User: The target is a UspA domain-containing protein from Paenibacillus: MNTESIMVCVYYGPTGERLIKRGIRLSQLLNCPLYVLRVDTVPDEELDMDEVRYVSVWKKMVEEAGGEFINKECKDRKIADAIIKVAEEKKITQLVLGQSGQTLWQQMTKGSLVNNLLNRVGAIDIHIVAVKRSVDQLEETHEQGVKAYLVRSGDTFHLSEAPEGKDVREGVFFKDLHTEFECGLFKMEVEGSYIYAKINRGKVTDSSVITGKVKK

The starting design is a 64-residue minibinder: MSKELYEFIVKLYGIIDKAKDEFEKFSDEELYFTITAFYDNGKLKHRLKVYDDDDKLLNEYDQQ

Here is the predicted structure of the unmutated complex.
């Protein structure tokens, strides 16, 4: 008898679709129920338009997969407790979280409810989805890429519109949405592969990505 | 007990971040990290498994 049950926790931003896709795949592989939980710490009337769009897409994906979308308001900011309560009610054995879910899982393990859940189901799997950055994902969170350059200044590199200066690197700059600052990701080719460097206010934050550190 | 689990999870996230950086140099795929928490003889234990997006097991780490 299959006793598995999947819960995907979606929290912020555009990555929720990837979490739900993983949950759907797990539900299909295990032939078991799928639940997608959104814990809402902000009143609905204060959601911005992008957030409303994300939630609409998530609900559609879950409905088409035959799962249950659960929206749980949590004004007391005890997000981990809300997650554990739903997990106990639905007898969840598989929990899917994004990279930010580390804090939530840590908080869940401090409570006695995790012990109750483990005693019922024997074991629980926590799936952390780490996604590779790509142009398609960038189009959800960044402006369209534009041709740009990195120019060395001392021990670091700075974003430039022109290929003039020291140690010039050519690439594509994807600026973060909804900001006036030159923050985002710079895509460049290194030895036949593409890499991404984080740009904060026109400056590369980790120059070792550009200079090619010695492997371990 | 929960402090011990917390510290182990922090180590695992550090390993995940490094593995992600290395895989992004060689693959277009996503990585999936599965942490199984379970009781064994009254002691809380966990196991980490790393999968690619074809569900191939790449590595497995048990708590010592």

Where do they meet?

Reply: All structures and binding effects here are computed, not measured. The binder's first strand pairs with the target's backbone at I124, I126, I128 and A130. Its first helix lies against target residues including Q99, W105 and T109, and its acidic side chains form salt bridges with the target's R18, R22, R25, K132 and R133.

User: With the Y39M mutation, does the binder become less sticky toward the target?

Reply: No, it is predicted to be about equally sticky. On the binder's strand, Y39 hydrogen-bonds to target N115 and rests against L118. Methionine trades these for a backbone hydrogen bond to target G122, which may compensate. The starting sequence remains the working design.

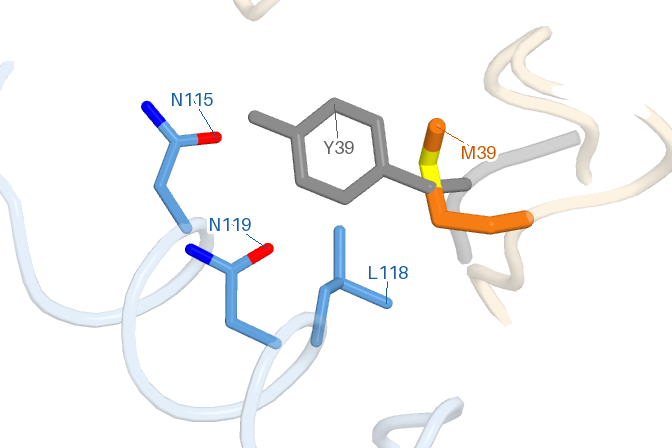
Y39M near target N115, L118 and N119, with the old side chain gray, the new one orange and target residues blue. Throughout, dashed lines are the polar contacts of just the one model drawn; the text goes by what most predictions agree on, which may be fewer bonds.

User: True or false: L5I would boost the binder's affinity.

Reply: False; predicted affinity stays level. Helix residue L5 touches target T109, whereas isoleucine finds no lasting partner, suggesting that this contact contributes little. L5 stays.

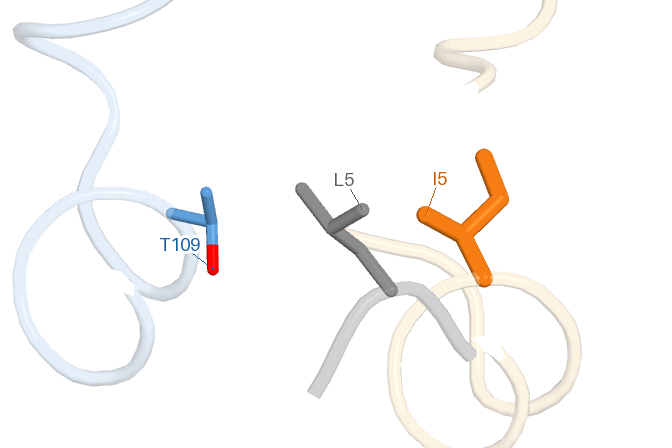
L5I beside target T109.

User: Does the I9H variant bind less well than the working design?

Reply: No, it is expected to bind about as well. This helix position leaves target W105 to touch Q106 and hydrogen-bond to T109. Binder H46 gains a hydrogen bond to target W105, while binder D17 loses one to Q99. The changes seem to cancel, and I9 stays.

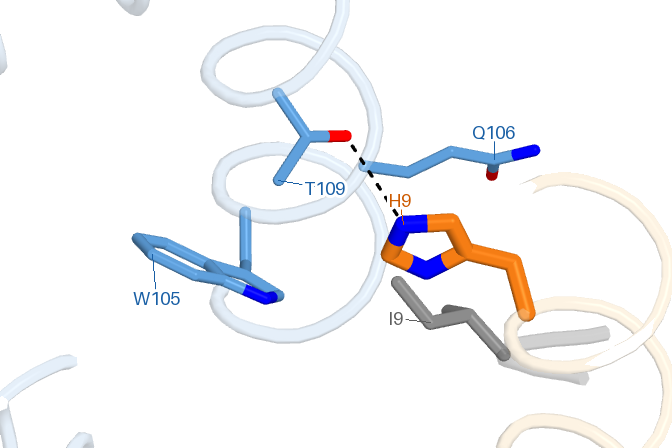
I9H with target W105, Q106 and T109, the old binder laid onto the new pose.

User: Does S27D make the association less stable?

Reply: No, modelled stability is about the same. Loop residue S27 has a backbone hydrogen bond to target K132, which aspartate only grazes. New contacts from binder F23 to target V131 and K132 may offset the loss. S27 is retained.

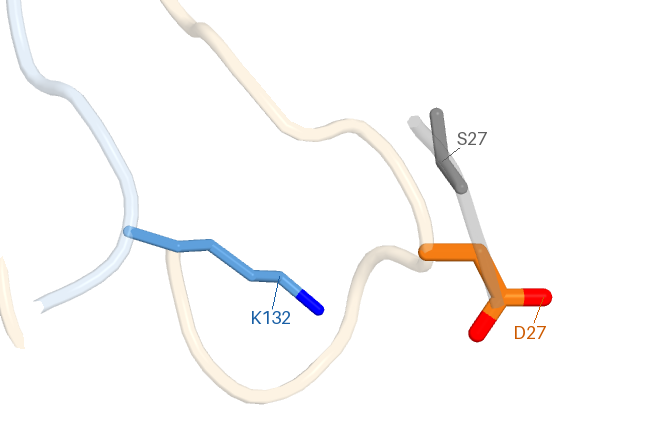
S27D beside target K132.

User: With Y13F, does the binder become less sticky?

Reply: No, predicted stickiness hardly changes. Y13, on the helix, contacts target Q99, Q102 and I128; without the hydroxyl, only Q102 remains. Gains elsewhere, including binder I9 against target Q106, may balance this. Y13 stays.

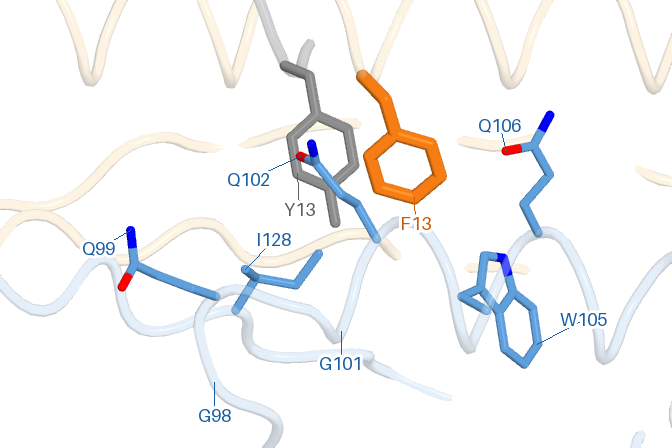
Y13F among target residues including Q99, Q102 and I128.

User: True or false: E24F would boost affinity.

Reply: True, predicted affinity goes up. This helix position gives up its salt bridge and other contacts with target R133, but keeps its backbone hydrogen bond to K132 and lays a ring against A130, V131 and K132. Covering that largely nonpolar patch probably outweighs the lost charge pair. E24F enters the working design.

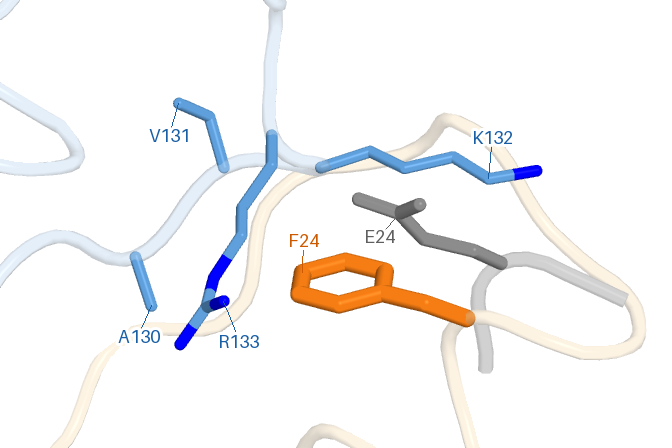
E24F with target A130, V131, K132 and R133.

User: Does the L5M variant bind less well than this new working design?

Reply: No, computed binding is about as good. Like isoleucine, flexible methionine loses target T109 without finding a steady replacement, again suggesting a dispensable contact. The mutation is not kept.

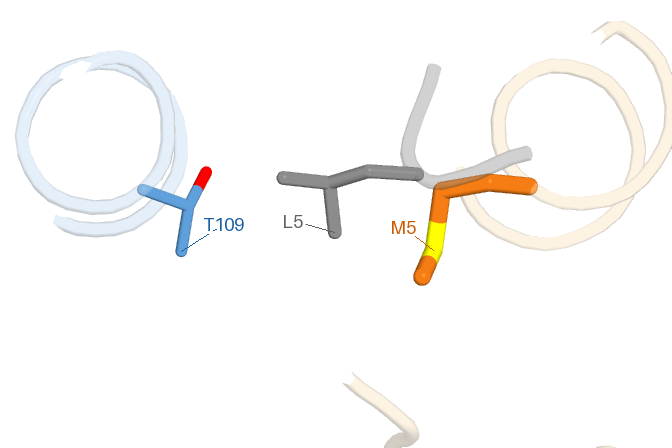
L5M beside target T109.

User: Does S27A make the association less stable?

Reply: Yes, it is predicted to be less stable. S27 now only brushes target K132, and the alanine variant cannot be placed reliably, so contacts don't explain the drop. Serine's polar side chain might support the binder's loop, and it stays.

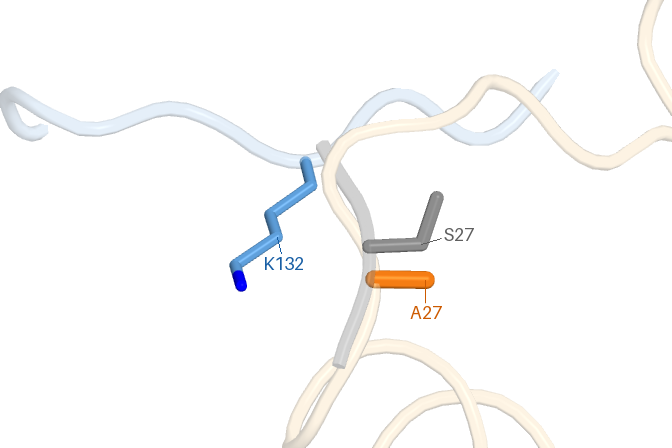
S27A beside target K132.

User: With L31Y, does the binder become less sticky?

Reply: Yes, far less sticky in the prediction. L31 pairs its strand backbone with target A130. The variant's position on the target is uncertain, so it is only a guess that the bulky ring disturbs this pairing. L31 is retained.

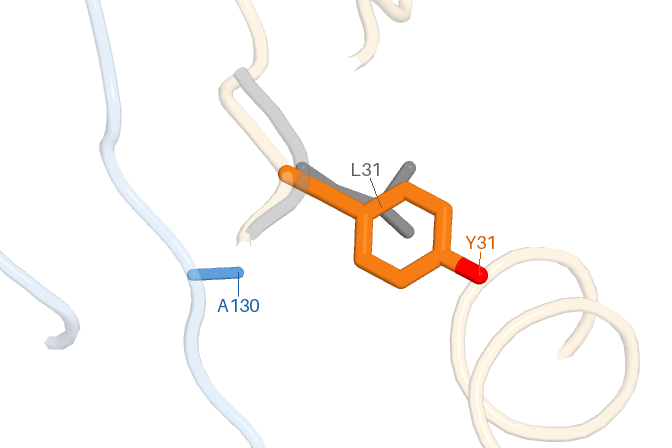
L31Y near target A130, the variant laid onto the earlier design's pose.

User: True or false: F24Y would boost affinity.

Reply: False; predicted affinity goes down. F24 sits against target A130, V131 and K132, where an added hydroxyl may be costly to bury. No dependable arrangement emerges for the variant, leaving that explanation tentative. F24 stays.

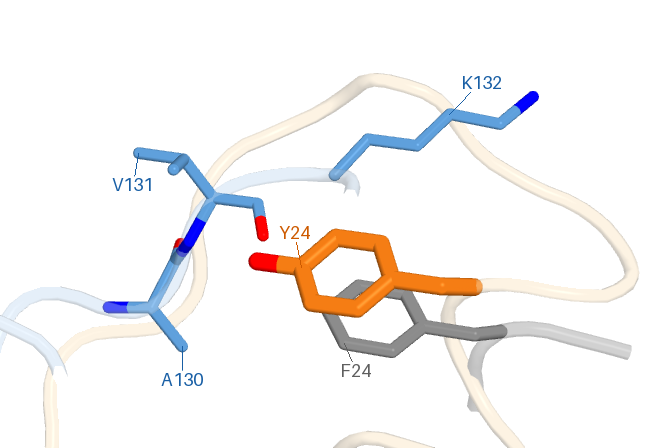
F24Y with target A130, V131 and K132.

User: Does the Y32I variant bind less well than the working design?

Reply: No, it is predicted to bind better. Both side chains reach from the binder's strand to target R22 and V129, so the contacts alone don't explain the gain. A fully nonpolar residue may better suit valine and the hydrocarbon stretch of arginine. Y32I is carried forward with E24F.

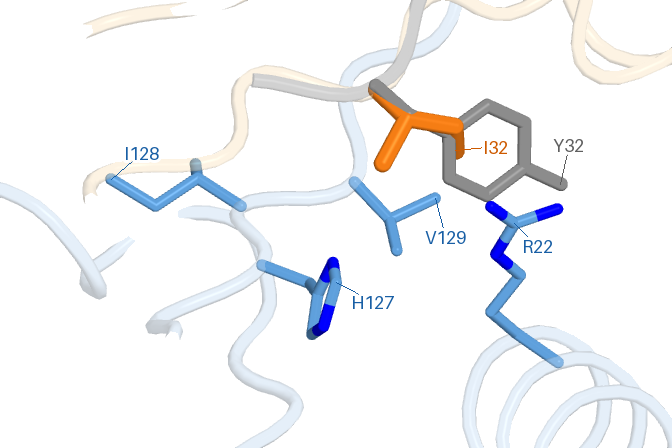
Y32I with target R22, H127, I128 and V129, the old binder laid onto the new pose.

User: Does T34I make the association less stable?

Reply: No, the modelled association becomes far more stable. Strand residue T34 touches target D125 and H127, hydrogen-bonding to the latter. Isoleucine simply lies against H127, perhaps covering its ring better with a larger nonpolar surface. The binder also shifts, and its D55 loses a salt bridge to target R22, so the benefit may not be purely local. T34I joins the working design.

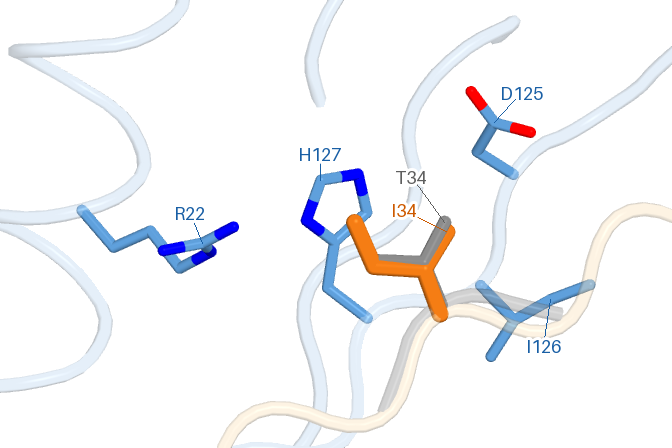
T34I with target R22, D125, I126 and H127.

User: With F33I, does the binder become less sticky?

Reply: Yes, it is expected to be far less sticky. The strand's backbone hydrogen bond to target I128 survives, but the ring's contacts with I128 and A130 disappear. Shorter, branched isoleucine apparently cannot fill that space, so F33 stays.

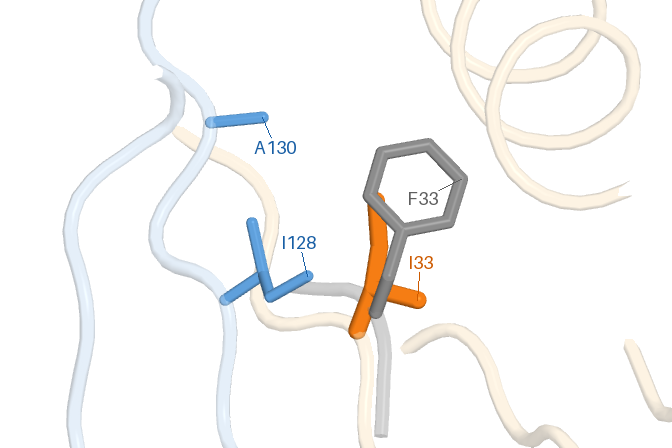
F33I with target I128 and A130.

User: True or false: I32A would boost affinity.

Reply: False; predicted affinity falls sharply. Isoleucine nestles against target R22 and V129, while alanine only skims R22 and I128. The binder moves and its helix gains contacts with target Q99 and Q106, but these apparently cannot replace the lost nonpolar bulk. I32 stays.

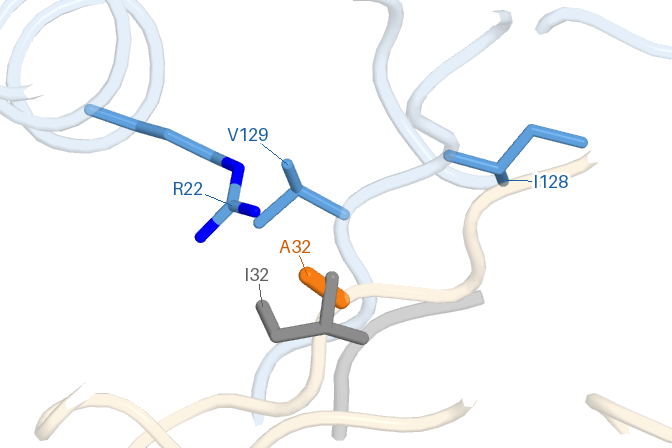
I32A with target R22, I128 and V129.

User: Does the T36S variant bind less well than the working design?

Reply: No, computed binding improves. Going into this round, strand residue T36 makes only faint contact with target D125, whereas serine hydrogen-bonds to it. Binder I35 also gains contact with target L118, and binder Y39 with A123. Removing threonine's methyl may let the strand settle closer. T36S is kept.

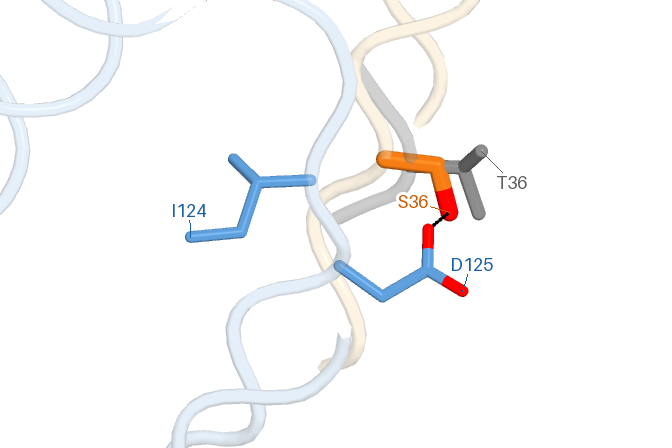
T36S with target I124 and D125, the old binder laid onto the new pose.

User: Does I32F make the association less stable?

Reply: No, predicted stability is about the same. Phenylalanine keeps the contacts with target R22 and V129. This suggests that tyrosine's drawback is its hydroxyl rather than its ring, although the binder has changed since that round. I32 is retained.

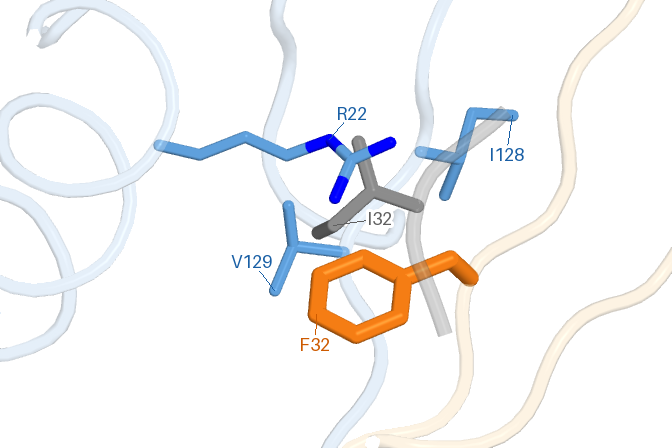
I32F with target R22, I128 and V129.

User: With S27Y, does the binder become less sticky?

Reply: Yes, it is predicted to be less sticky. Where serine grazes target K132, tyrosine reaches R133 and Y196. The binder repositions, losing its K20 hydrogen bond to target Q99, its D28 salt bridge to K132 and its E30 packing against R18. Those losses probably outweigh the gains, and S27 stays.

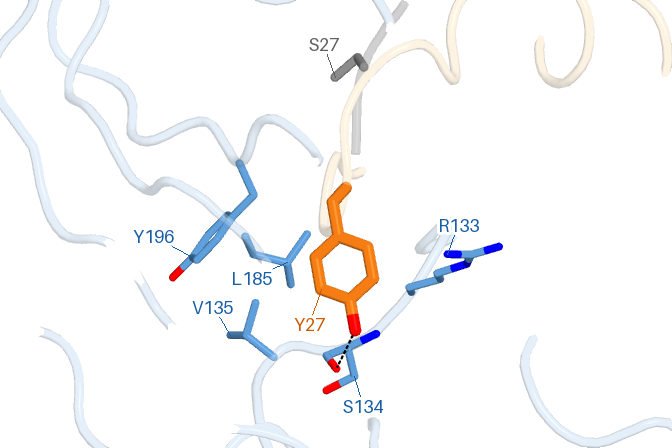
S27Y with target residues including R133 and Y196, the old binder laid onto the new pose.

User: Which design comes out best overall?

Reply: The one carrying E24F, Y32I, T34I and T36S, which has a confidently modelled interface and is predicted to bind far better than the start: MSKELYEFIVKLYGIIDKAKDEFFKFSDEELIFIISAFYDNGKLKHRLKVYDDDDKLLNEYDQQ

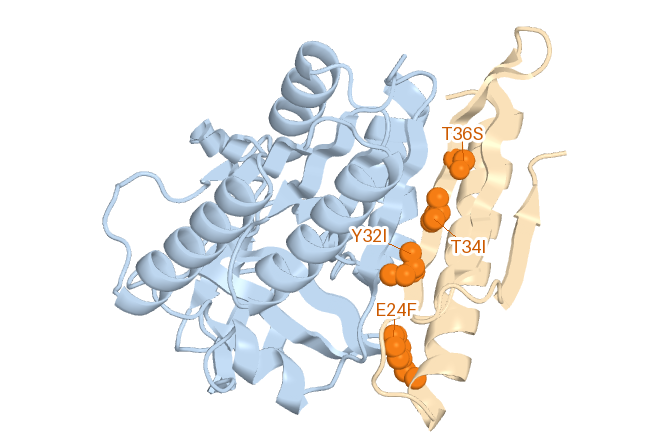
The whole final complex, with the target pale blue, the binder pale orange and the mutated side chains as orange spheres.

User: What does this target want from a binder?

Reply: The predictions favor a strand whose positions 31, 33, 35 and 37 pair with the target's backbone from A130 to I124. Along it, they favor leucine at 31, isoleucine or phenylalanine at 32 against target R22 and V129, phenylalanine at 33 over I128 and A130, isoleucine at 34 against H127, and a small hydrogen-bonding serine at 36 for D125.

On the binder's helix, they favor phenylalanine at 24 against target A130 through K132. In the final model, binder L5, I9 and Y13 meet the target's helical surface around M108, N115 and L118, though the mutations tried there, all in an earlier pose, make little difference. Binder K20, D28 and E30 supply polar links to target Q99, K132 and R18.

The predictions argue against shrinking binder position 32 to alanine, replacing the ring at 33 with isoleucine, placing tyrosine at 24 or 31, and putting alanine or tyrosine in the loop at 27.